# Substitutions in a minibinder against a winged helix-turn-helix protein

The target is a winged helix-turn-helix domain-containing protein from Bacilli.

Target sequence: MTNSLIARVKSHLARYERLTASHQPTETIEIDGINVDKRARKVFVLEEEQFFTTKEFDLLVYLMEHPNQVLSKEQLFQQVWGMEIYGGDVATVVVHIKKIREKMKQTGSSPLYIETIWGSGYRFNQQK

Starting binder sequence: SKILREAIKFLKEVREILKGGNKPAAAKALEEFLKELKSSDSNSSDTVAVYDFLSDLLAIVNSDSGDDSLLLDLIEEFEDEFIRMIEREESSD

Predicted structure:
Amino acid sequence: MTNSLIARVKSHLARYERLTASHQPTETIEIDGINVDKRARKVFVLEEEQFFTTKEFDLLVYLMEHPNQVLSKEQLFQQVWGMEIYGGDVATVVVHIKKIREKMKQTGSSPLYIETIWGSGYRFNQQK
Amino acid sequence: SKILREAIKFLKEVREILKGGNKPAAAKALEEFLKELKSSDSNSSDTVAVYDFLSDLLAIVNSDSGDDSLLLDLIEEFEDEFIRMIEREESSD
Repeated sequence: MTNSLIARVKSHLARYERLTASHQPTETIEIDGINVDKRARKVFVLEEEQFFTTKEFDLLVYLMEHPNQVLSKEQLFQQVWGMEIYGGDVATVVVHIKKIREKMKQTGSSPLYIETIWGSGYRFNQQK
Repeated sequence: SKILREAIKFLKEVREILKGGNKPAAAKALEEFLKELKSSDSNSSDTVAVYDFLSDLLAIVNSDSGDDSLLLDLIEEFEDEFIRMIEREESSD
């Protein structure tokens, strides 16, 4: 549709402007169809911006900075919430992963961005 | 996979308990199922997956992190994952 094309062009232009203005290319993360602008704290799924809460964003970024690495629920909680709250609650991590997966539009037939590794934790998948 | 089918059937029961608003009864049912699962001598990947998912569900039921709508959605996602695991196992025969 014409509006969808215009939206994609605008998204590419905005990304280009941020990249050419940055002196630190490591402030962005791009894995497959997921693009993160860490400076602006913006997440684009298949070139469409998706709203992430502060903790959802921090959890996603941490996972994406350790691609293909299994991170335990306890590690994820400590890294994302440990600065603000004493004491662990893995239920919080599970709930946030669910919300992140929904915003990434991860379904059974879609690319599996965040995979559950039974008995261990979560892994952000990156293909070469 | 018998344990995956048993887990799916059990999750339907937990869903009905939660629709009735009785989180303590849901937690008790989860604890009992997990106890039976742990006391079995099975170390299969299906058993590990069921134990892991149901332990997460119990933690959420016992916490302030989830509301009823979230819990019901999460149970559906667990059921769907167990179904996909069964399908993968049967298609690889």

All structures and binding outcomes here are computer predictions, not measurements.

## Serine at position 56

What does serine in place of the binder's Asp56 do to the interaction with the target?

It is predicted to loosen it greatly. Asp56, in the binder's third helix, forms a salt bridge with the target's Lys73 and rests against its Val94. The candidate cannot be placed reliably on the target, probably because short, neutral serine cannot supply that charge pairing. The starting design remains the template, the best design so far, on which each candidate is built.

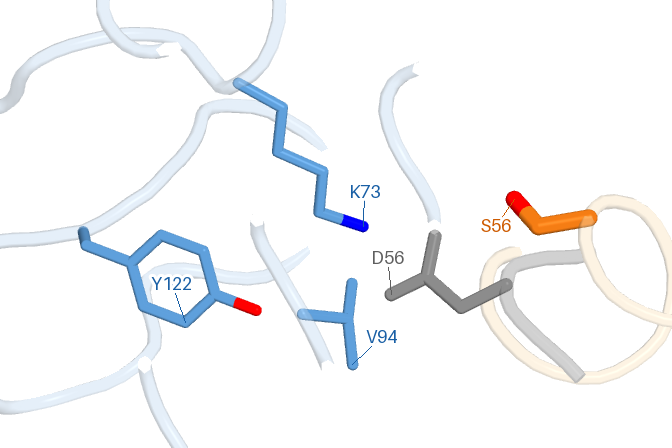
Serine in place of Asp56 near the target's Lys73, Val94 and Tyr122, with the old side chain gray, the new one orange and target residues blue. Here and below, any dashes link polar atoms that lie close in one sampled model; the text follows the consensus of the predictions, so the two can differ.

## Histidine at position 52

What's the binding verdict on histidine in place of Asp52?

Very unfavorable: much weaker predicted binding. Asp52, a helical turn from Asp56, also pairs with the target's Lys73. Histidine is mostly uncharged, so it likely gives up the salt bridge and offers too little in exchange. No dependable pose emerges, and the template stays.

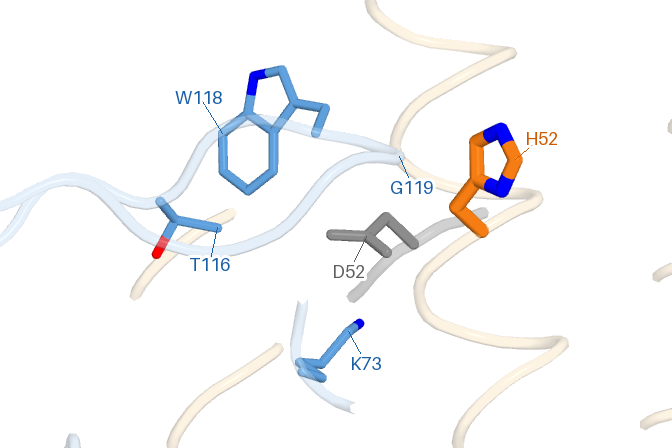
Histidine in place of Asp52, with the target's Lys73, Thr116, Trp118 and Gly119.

## Tyrosine at 70, aspartate at 77 and 81

With tyrosine in place of Leu70 and aspartate in place of both Glu77 and Glu81, should we expect the binder to improve?

No, expect a steep decline. In the template's fourth helix, Leu70 lies against the target's Val95 and Lys98, Glu77 forms a salt bridge with that lysine, and Glu81 grazes the target's Trp118. A bulky ring or a shortened acid could spoil the fit, but the candidate's position is uncertain and no single substitution can be blamed.

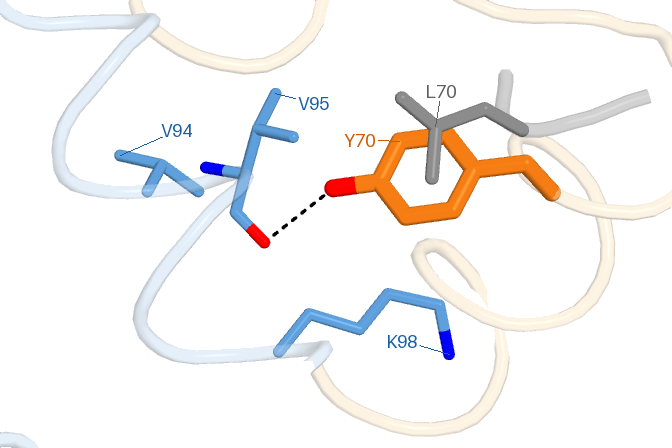
Tyrosine in place of Leu70, with the target's Val94, Val95 and Lys98.

## Arginine at position 73

How does arginine in place of the binder's Asp73 look for binding?

Very poor; predicted binding deteriorates sharply, leaving no trustworthy pose. This fourth-helix aspartate only brushes the target's Lys98, but charges act at a distance. Arginine plausibly turns an attraction to that lysine into repulsion.

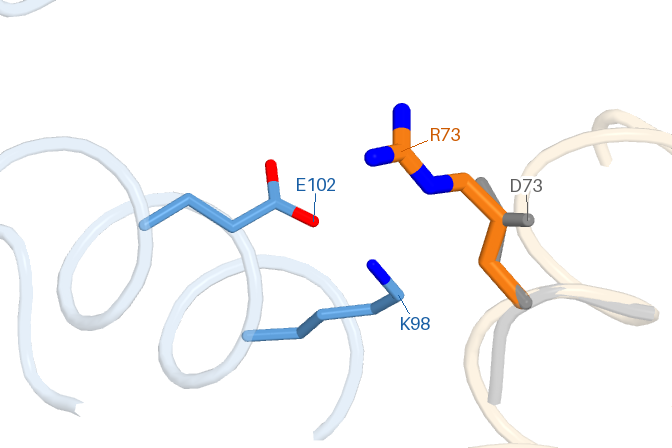
Arginine in place of Asp73, laid onto the template's pose beside the target's Lys98 and Glu102.

## Valine at position 85

Would valine in place of Met85 make a stronger or weaker binder?

Weaker, by prediction. Met85, late in the fourth helix, just reaches the target's Trp118. Valine is shorter and less suited to a helix, so it may lose even that touch, although the pose is too uncertain to tell.

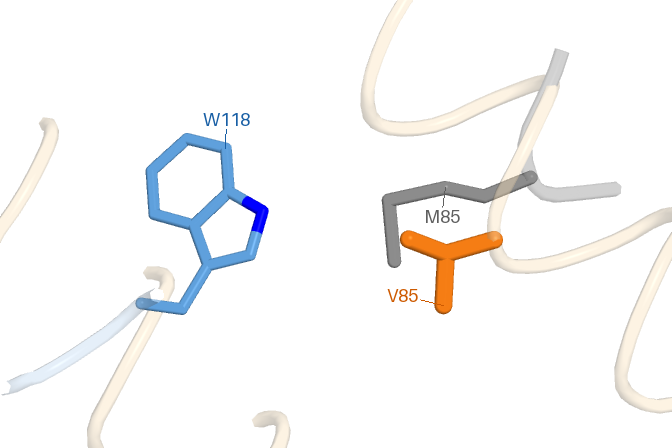
Valine in place of Met85, with the target's Trp118.

## Leucine at position 48

How would you describe the impact of leucine in place of Val48 on binding?

Negative, the prediction suggests. Val48, in the third helix, sits against the target's Trp118, and the candidate has no reliable placement. Leucine is also hydrophobic, so its greater length and different shape may be the difficulty.

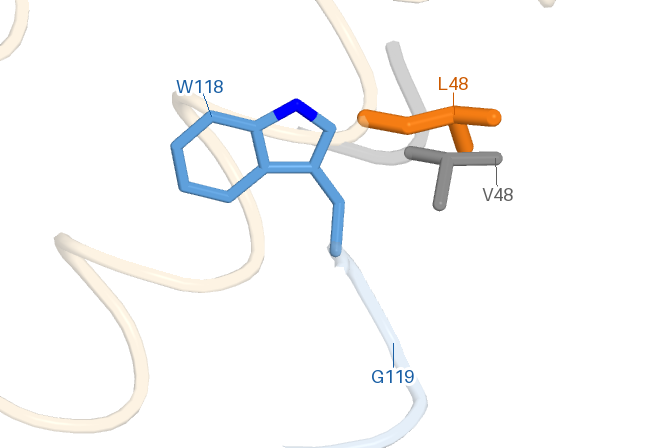
Leucine in place of Val48, with the target's Trp118 and Gly119.

## Aspartate at 49, tyrosine at 53, asparagine at 56

What do aspartate in place of Ala49, tyrosine in place of Phe53 and asparagine in place of Asp56 do to the interaction?

They are predicted to loosen it severely, with no convincing pose. The template's Ala49 and Phe53 both press on the target's Trp118. The candidate adds a charge and a hydroxyl to that nonpolar contact while removing a charge that pairs with the target's Lys73. Any of these could contribute.

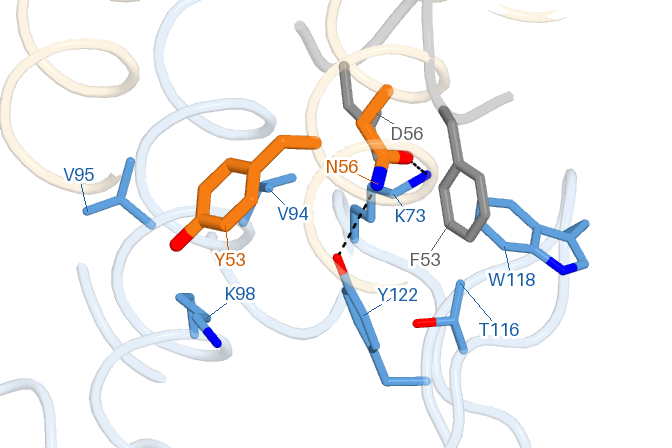
Asparagine in place of Asp56 and tyrosine in place of Phe53, with target residues including Lys73, Val94 and Trp118.

## Alanine at 48, asparagine at 56, glutamine at 88

What's the verdict on alanine in place of Val48, asparagine in place of Asp56 and glutamine in place of Arg88?

Strongly unfavorable: far weaker computed binding and an unresolved pose. Alanine offers the target's Trp118 less surface than valine, and asparagine cannot form a salt bridge with its Lys73. Arg88, in the fourth helix, has no lasting target contact to lose. The effects are inseparable, though the result echoes the earlier removals of Asp56.

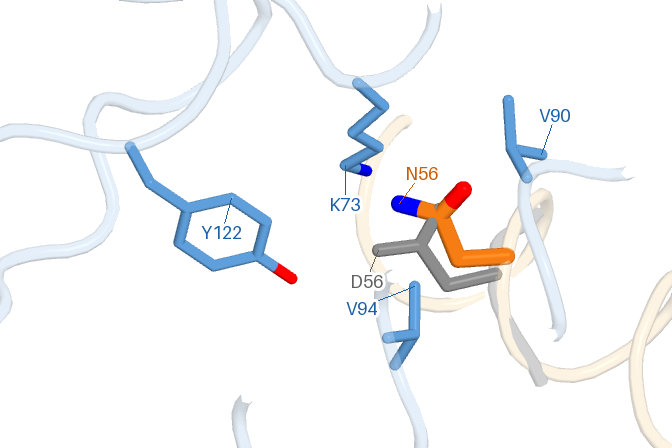
Asparagine in place of Asp56, laid onto the template's pose near the target's Lys73, Val90, Val94 and Tyr122.

## Methionine at 49, tryptophan at 53, phenylalanine at 65

Should we expect improvement from methionine in place of Ala49, tryptophan in place of Phe53 and phenylalanine in place of Ser65?

No, expect a large decline. The first two enlarge side chains already touching the target's Trp118. Ser65, in a binder loop, contacts the target's Ala91 and hydrogen-bonds to its Thr92, and phenylalanine lacks serine's hydroxyl. Crowding or a lost bond could explain why no clear pose appears.

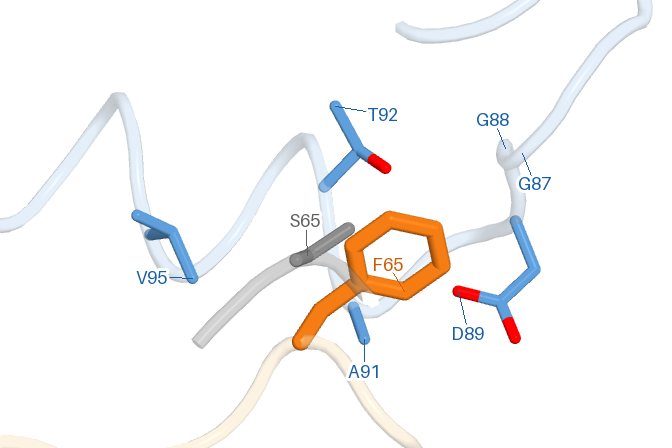
Phenylalanine in place of Ser65, with target residues including Asp89, Ala91, Thr92 and Val95.

## Glutamate at position 88

How does glutamate in place of Arg88 look for binding?

Poor; modelled binding deteriorates and the pose becomes doubtful. Arg88 makes no persistent contact with the target in this template, so contacts do not explain the loss. Adding negative charge to an already acidic binder may play a part.

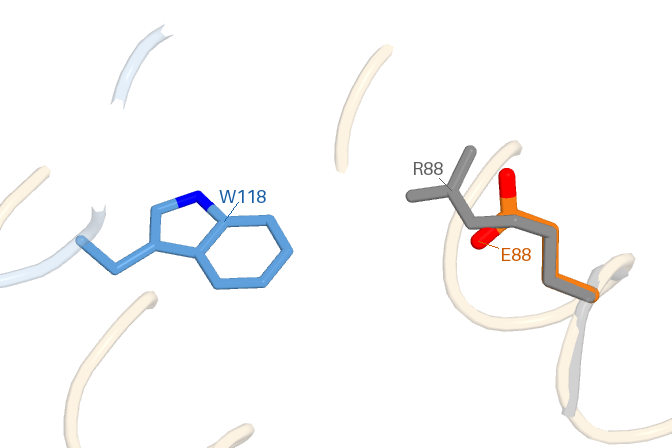
Glutamate in place of Arg88, laid onto the template's pose with the target's Trp118.

## Methionine at position 77

Would methionine in place of Glu77 give a stronger or weaker binder?

Weaker, according to the prediction. Glu77 lies along the target's Lys98 and forms a salt bridge with it, though it also sits near the like-charged Glu102 of the target. Methionine removes both attraction and repulsion. The candidate has no settled pose, which suggests that this template depends on the salt bridge.

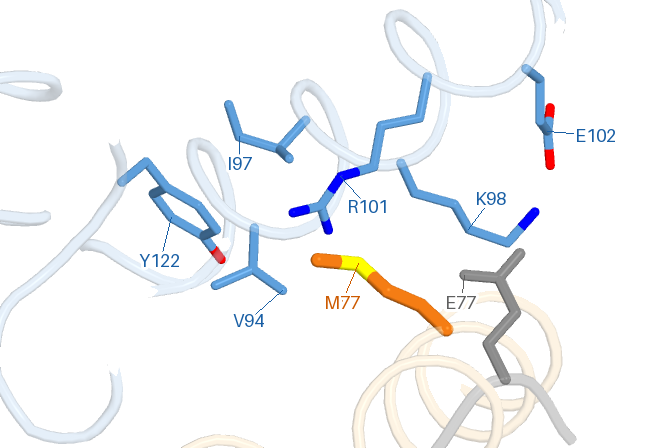
Methionine in place of Glu77, with target residues including Lys98, Arg101 and Glu102.

## Glycine at 49, tryptophan at 52, aspartate at 81

What is the impact on binding of glycine in place of Ala49, tryptophan in place of Asp52 and aspartate in place of Glu81?

Positive, most likely: predicted binding improves. Trp52 gives up aspartate's salt bridge but spreads across the target's Lys73, Thr116, Gly119, Ser120 and Gly121. Glycines leave backbone exposed, which may suit a broad, flat ring better than histidine's smaller one. Gly49 only skims the target's Trp118, where alanine rested against it, and Asp81 touches it as lightly as glutamate does.

Elsewhere, the binder's Leu4 meets Trp118, its Ser45 gains a backbone hydrogen bond with that residue, and its Phe53 reaches Thr116. No substitution earns sole credit, and all three enter the new template.

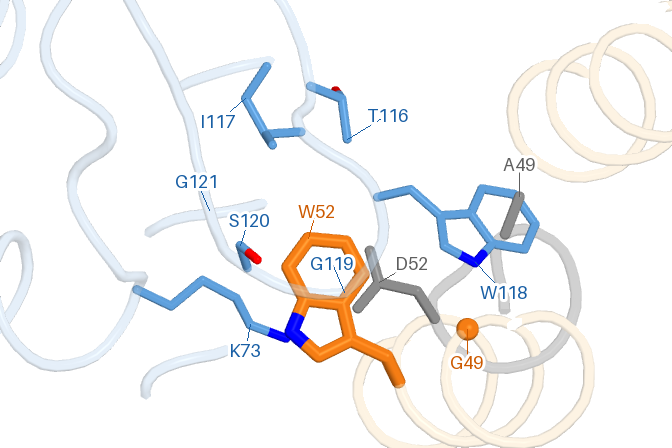
Tryptophan in place of Asp52 and glycine in place of Ala49, with the target's Lys73 and Thr116 through Gly121.

## Tyrosine at 53, serine at 60, lysine at 81

What do tyrosine in place of Phe53, serine in place of Ile60 and lysine in place of Asp81 do to the interaction?

They are predicted to loosen it drastically. The template's Phe53 nestles against the target's Thr116 and Trp118, while Ile60, also in the third helix, covers the target's Ala91, Val94 and Val95. Both substitutions make these contacts more polar, and lysine reverses a charge near Trp118. The pose is unreliable and the cause cannot be singled out.

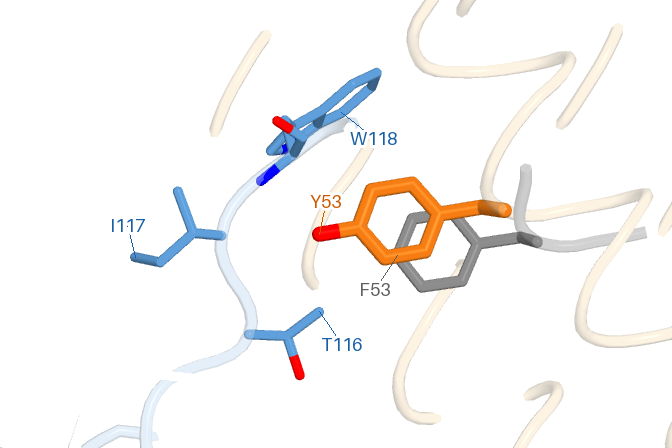
Tyrosine in place of Phe53, with the target's Thr116, Ile117 and Trp118.

## Tyrosine at position 85

What's the binding verdict on tyrosine in place of Met85?

Very favorable: much stronger predicted binding. In the current template Met85 already leans on the target's Trp118, and tyrosine keeps that partner. An aromatic ring plausibly meets the tryptophan with a broader, more rigid face than methionine or valine offers. The binder's Asp56 also gains contact with the target's Ala91. This candidate becomes the template.

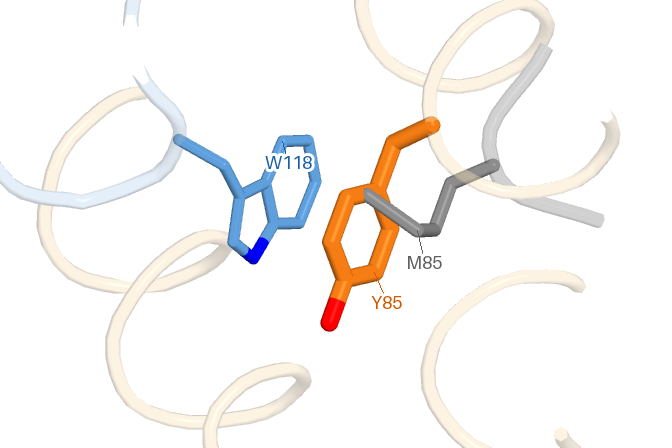
Tyrosine in place of Met85, with the target's Trp118.

## Methionine at position 77, with Trp52 and Tyr85 present

If we put methionine in place of Glu77 in this template, should we expect the binder to improve?

Yes, improvement is expected. Methionine stays against the target's Lys98, losing the salt bridge but also the repulsion from its Glu102. The binder's Asp81 gains a salt bridge with the target's Arg101 and a hydrogen bond to its Thr116, and the binder's Arg84 reaches the target's Leu112.

The same substitution lowers predicted binding in the starting design. Perhaps firmer anchoring around Trp118 now makes the old salt bridge dispensable. Met77 is carried forward.

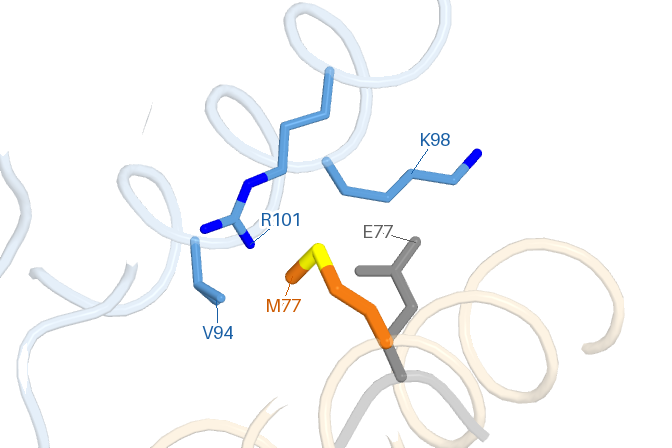
Methionine in place of Glu77, with the target's Val94, Lys98 and Arg101.

## Lysine at 33, asparagine at 63, glutamate at 80

How do lysine in place of Phe33, asparagine in place of Ser63 and glutamate in place of Asp80 look for binding?

Poor; computed binding declines. None of the original residues holds a regular target contact, and of the new ones only Asn63 grazes the target, at Asp89. Yet the binder's Trp52 loses a backbone hydrogen bond with the target's Lys73, and its Asp56 leaves the target's Ala91. A like-charge approach between binder Arg88 and target Arg123 also disappears. The harm may be indirect, perhaps from lysine disturbing the fold around the second helix.

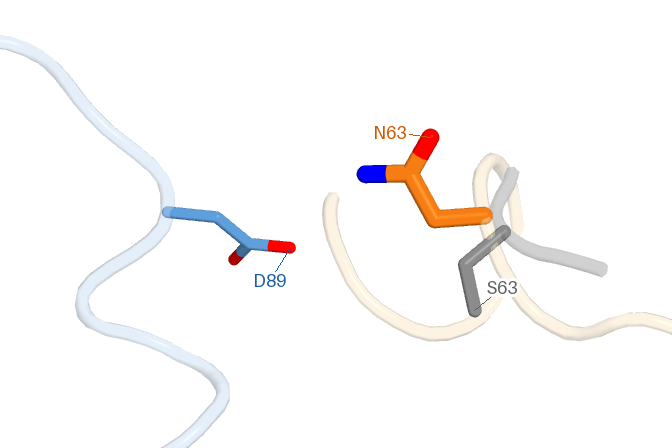
Asparagine in place of Ser63, with the target's Asp89.

## Methionine at 49, tryptophan at 78, phenylalanine at 85

Would methionine in place of Gly49, tryptophan in place of Phe78 and phenylalanine in place of Tyr85 make a stronger or weaker binder?

Far weaker, by prediction, and without a credible pose. Gly49 lies beside the target's Trp118 and Gly119, and Phe78 meets its Val94, so larger side chains may crowd either site. Phenylalanine at 85 keeps a ring for Trp118 but drops the hydroxyl. Their separate effects are unknown.

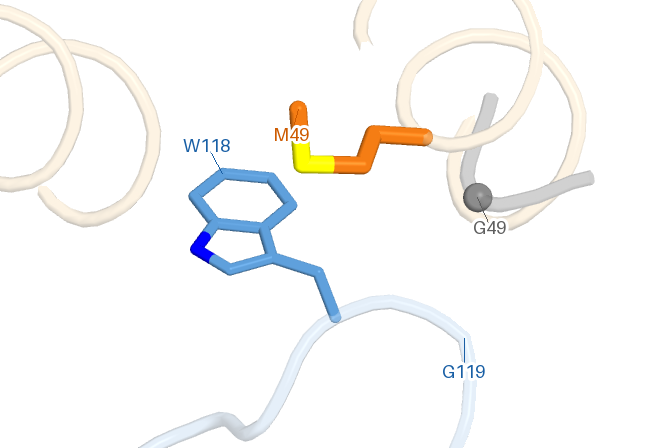
Methionine in place of Gly49, with the target's Trp118 and Gly119.

## Tyrosine at 4, valine at 56, leucine at 77

What is the impact of tyrosine in place of Leu4, valine in place of Asp56 and leucine in place of Met77?

Strongly negative for predicted binding. In the template, first-helix Leu4 touches the target's Trp118, Met77 lies along its Lys98, and Asp56 contacts its Lys73, Ala91 and Val94. Losing the salt bridge to Lys73 is a plausible cause, but the altered shapes at 4 and 77 may matter too, and no firm pose is available to inspect.

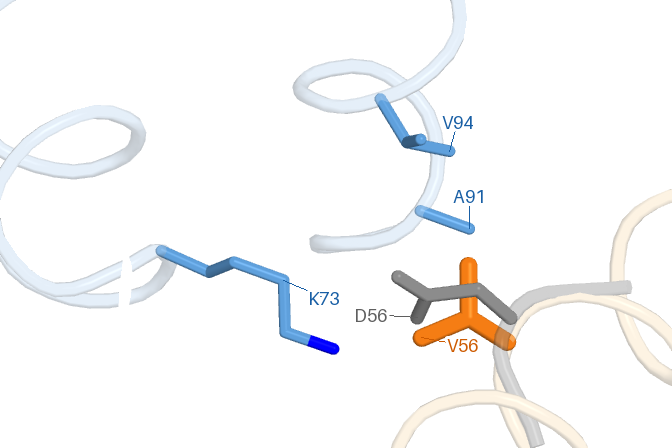
Valine in place of Asp56, laid onto the template's pose near the target's Lys73, Ala91 and Val94.

## Asparagine at position 63

What does asparagine in place of Ser63 do to the interaction with the target?

Nothing notable; the predicted interaction holds. This loop position goes from no regular contact to a light touch on the target's Asp89, while the binder's Leu74 slips off the target's Val94. The earlier decline involving Asn63 therefore probably reflects Lys33, Glu80 or the combination. The template keeps serine.

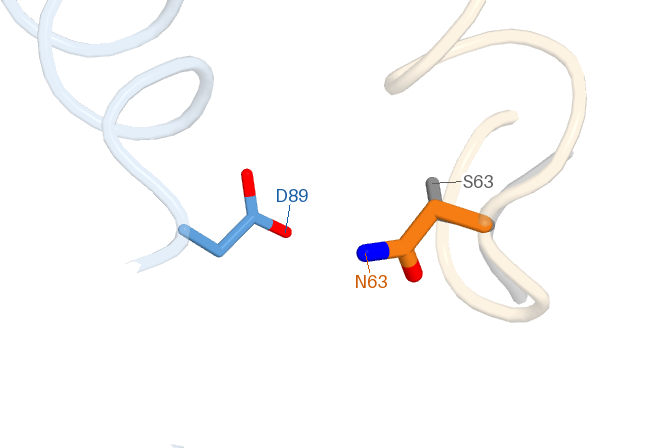
Asparagine in place of Ser63, with the target's Asp89.

## What this target wants from a binder

The best design carries Gly49, Trp52, Met77, Asp81 and Tyr85. It is predicted to bind far better than the starting design, with a confidently modelled interface.

Final binder sequence: SKILREAIKFLKEVREILKGGNKPAAAKALEEFLKELKSSDSNSSDTVGVYWFLSDLLAIVNSDSGDDSLLLDLIEMFEDDFIRYIEREESSD

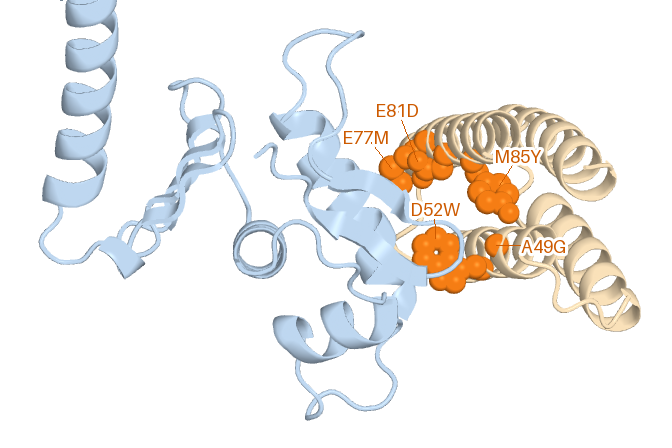
The final complex, with the target pale blue, the binder pale orange and side chains that differ from the start as orange spheres.

The predictions favor surrounding the target's Trp118 with nonpolar and aromatic side chains, here the binder's Leu4, Val50, Phe53, Phe82 and Tyr85. Tyrosine at 85 gives the largest gain from a single substitution. Tryptophan at 52 covers the neighboring target surface from Gly119 to Tyr122 and arrives together with glycine at 49. On the target's helix, Ala91, Val94, Val95 and the stem of Lys98 take hydrophobic partners, supplied by the binder's Ile60, Leu70, Leu74, Met77 and Phe78.

Matched charges complete the modelled interface. The binder's Asp56 pairs with the target's Lys73, Asp73 with Lys98, Asp81 with Arg101, and Arg88 with Glu115. Every candidate lacking Asp56 is predicted to bind much more weakly.

The predictions argue against reversing the charge at binder positions 73 or 88, and against valine at 85 or leucine at 48. Large side chains at 49 and replacements for Phe53 also fare badly, though they appear only in combinations. Methionine at 77 is disfavored in the starting design and favored once the contacts around the target's Trp118 are built up, so a substitution is best judged in the template that will carry it.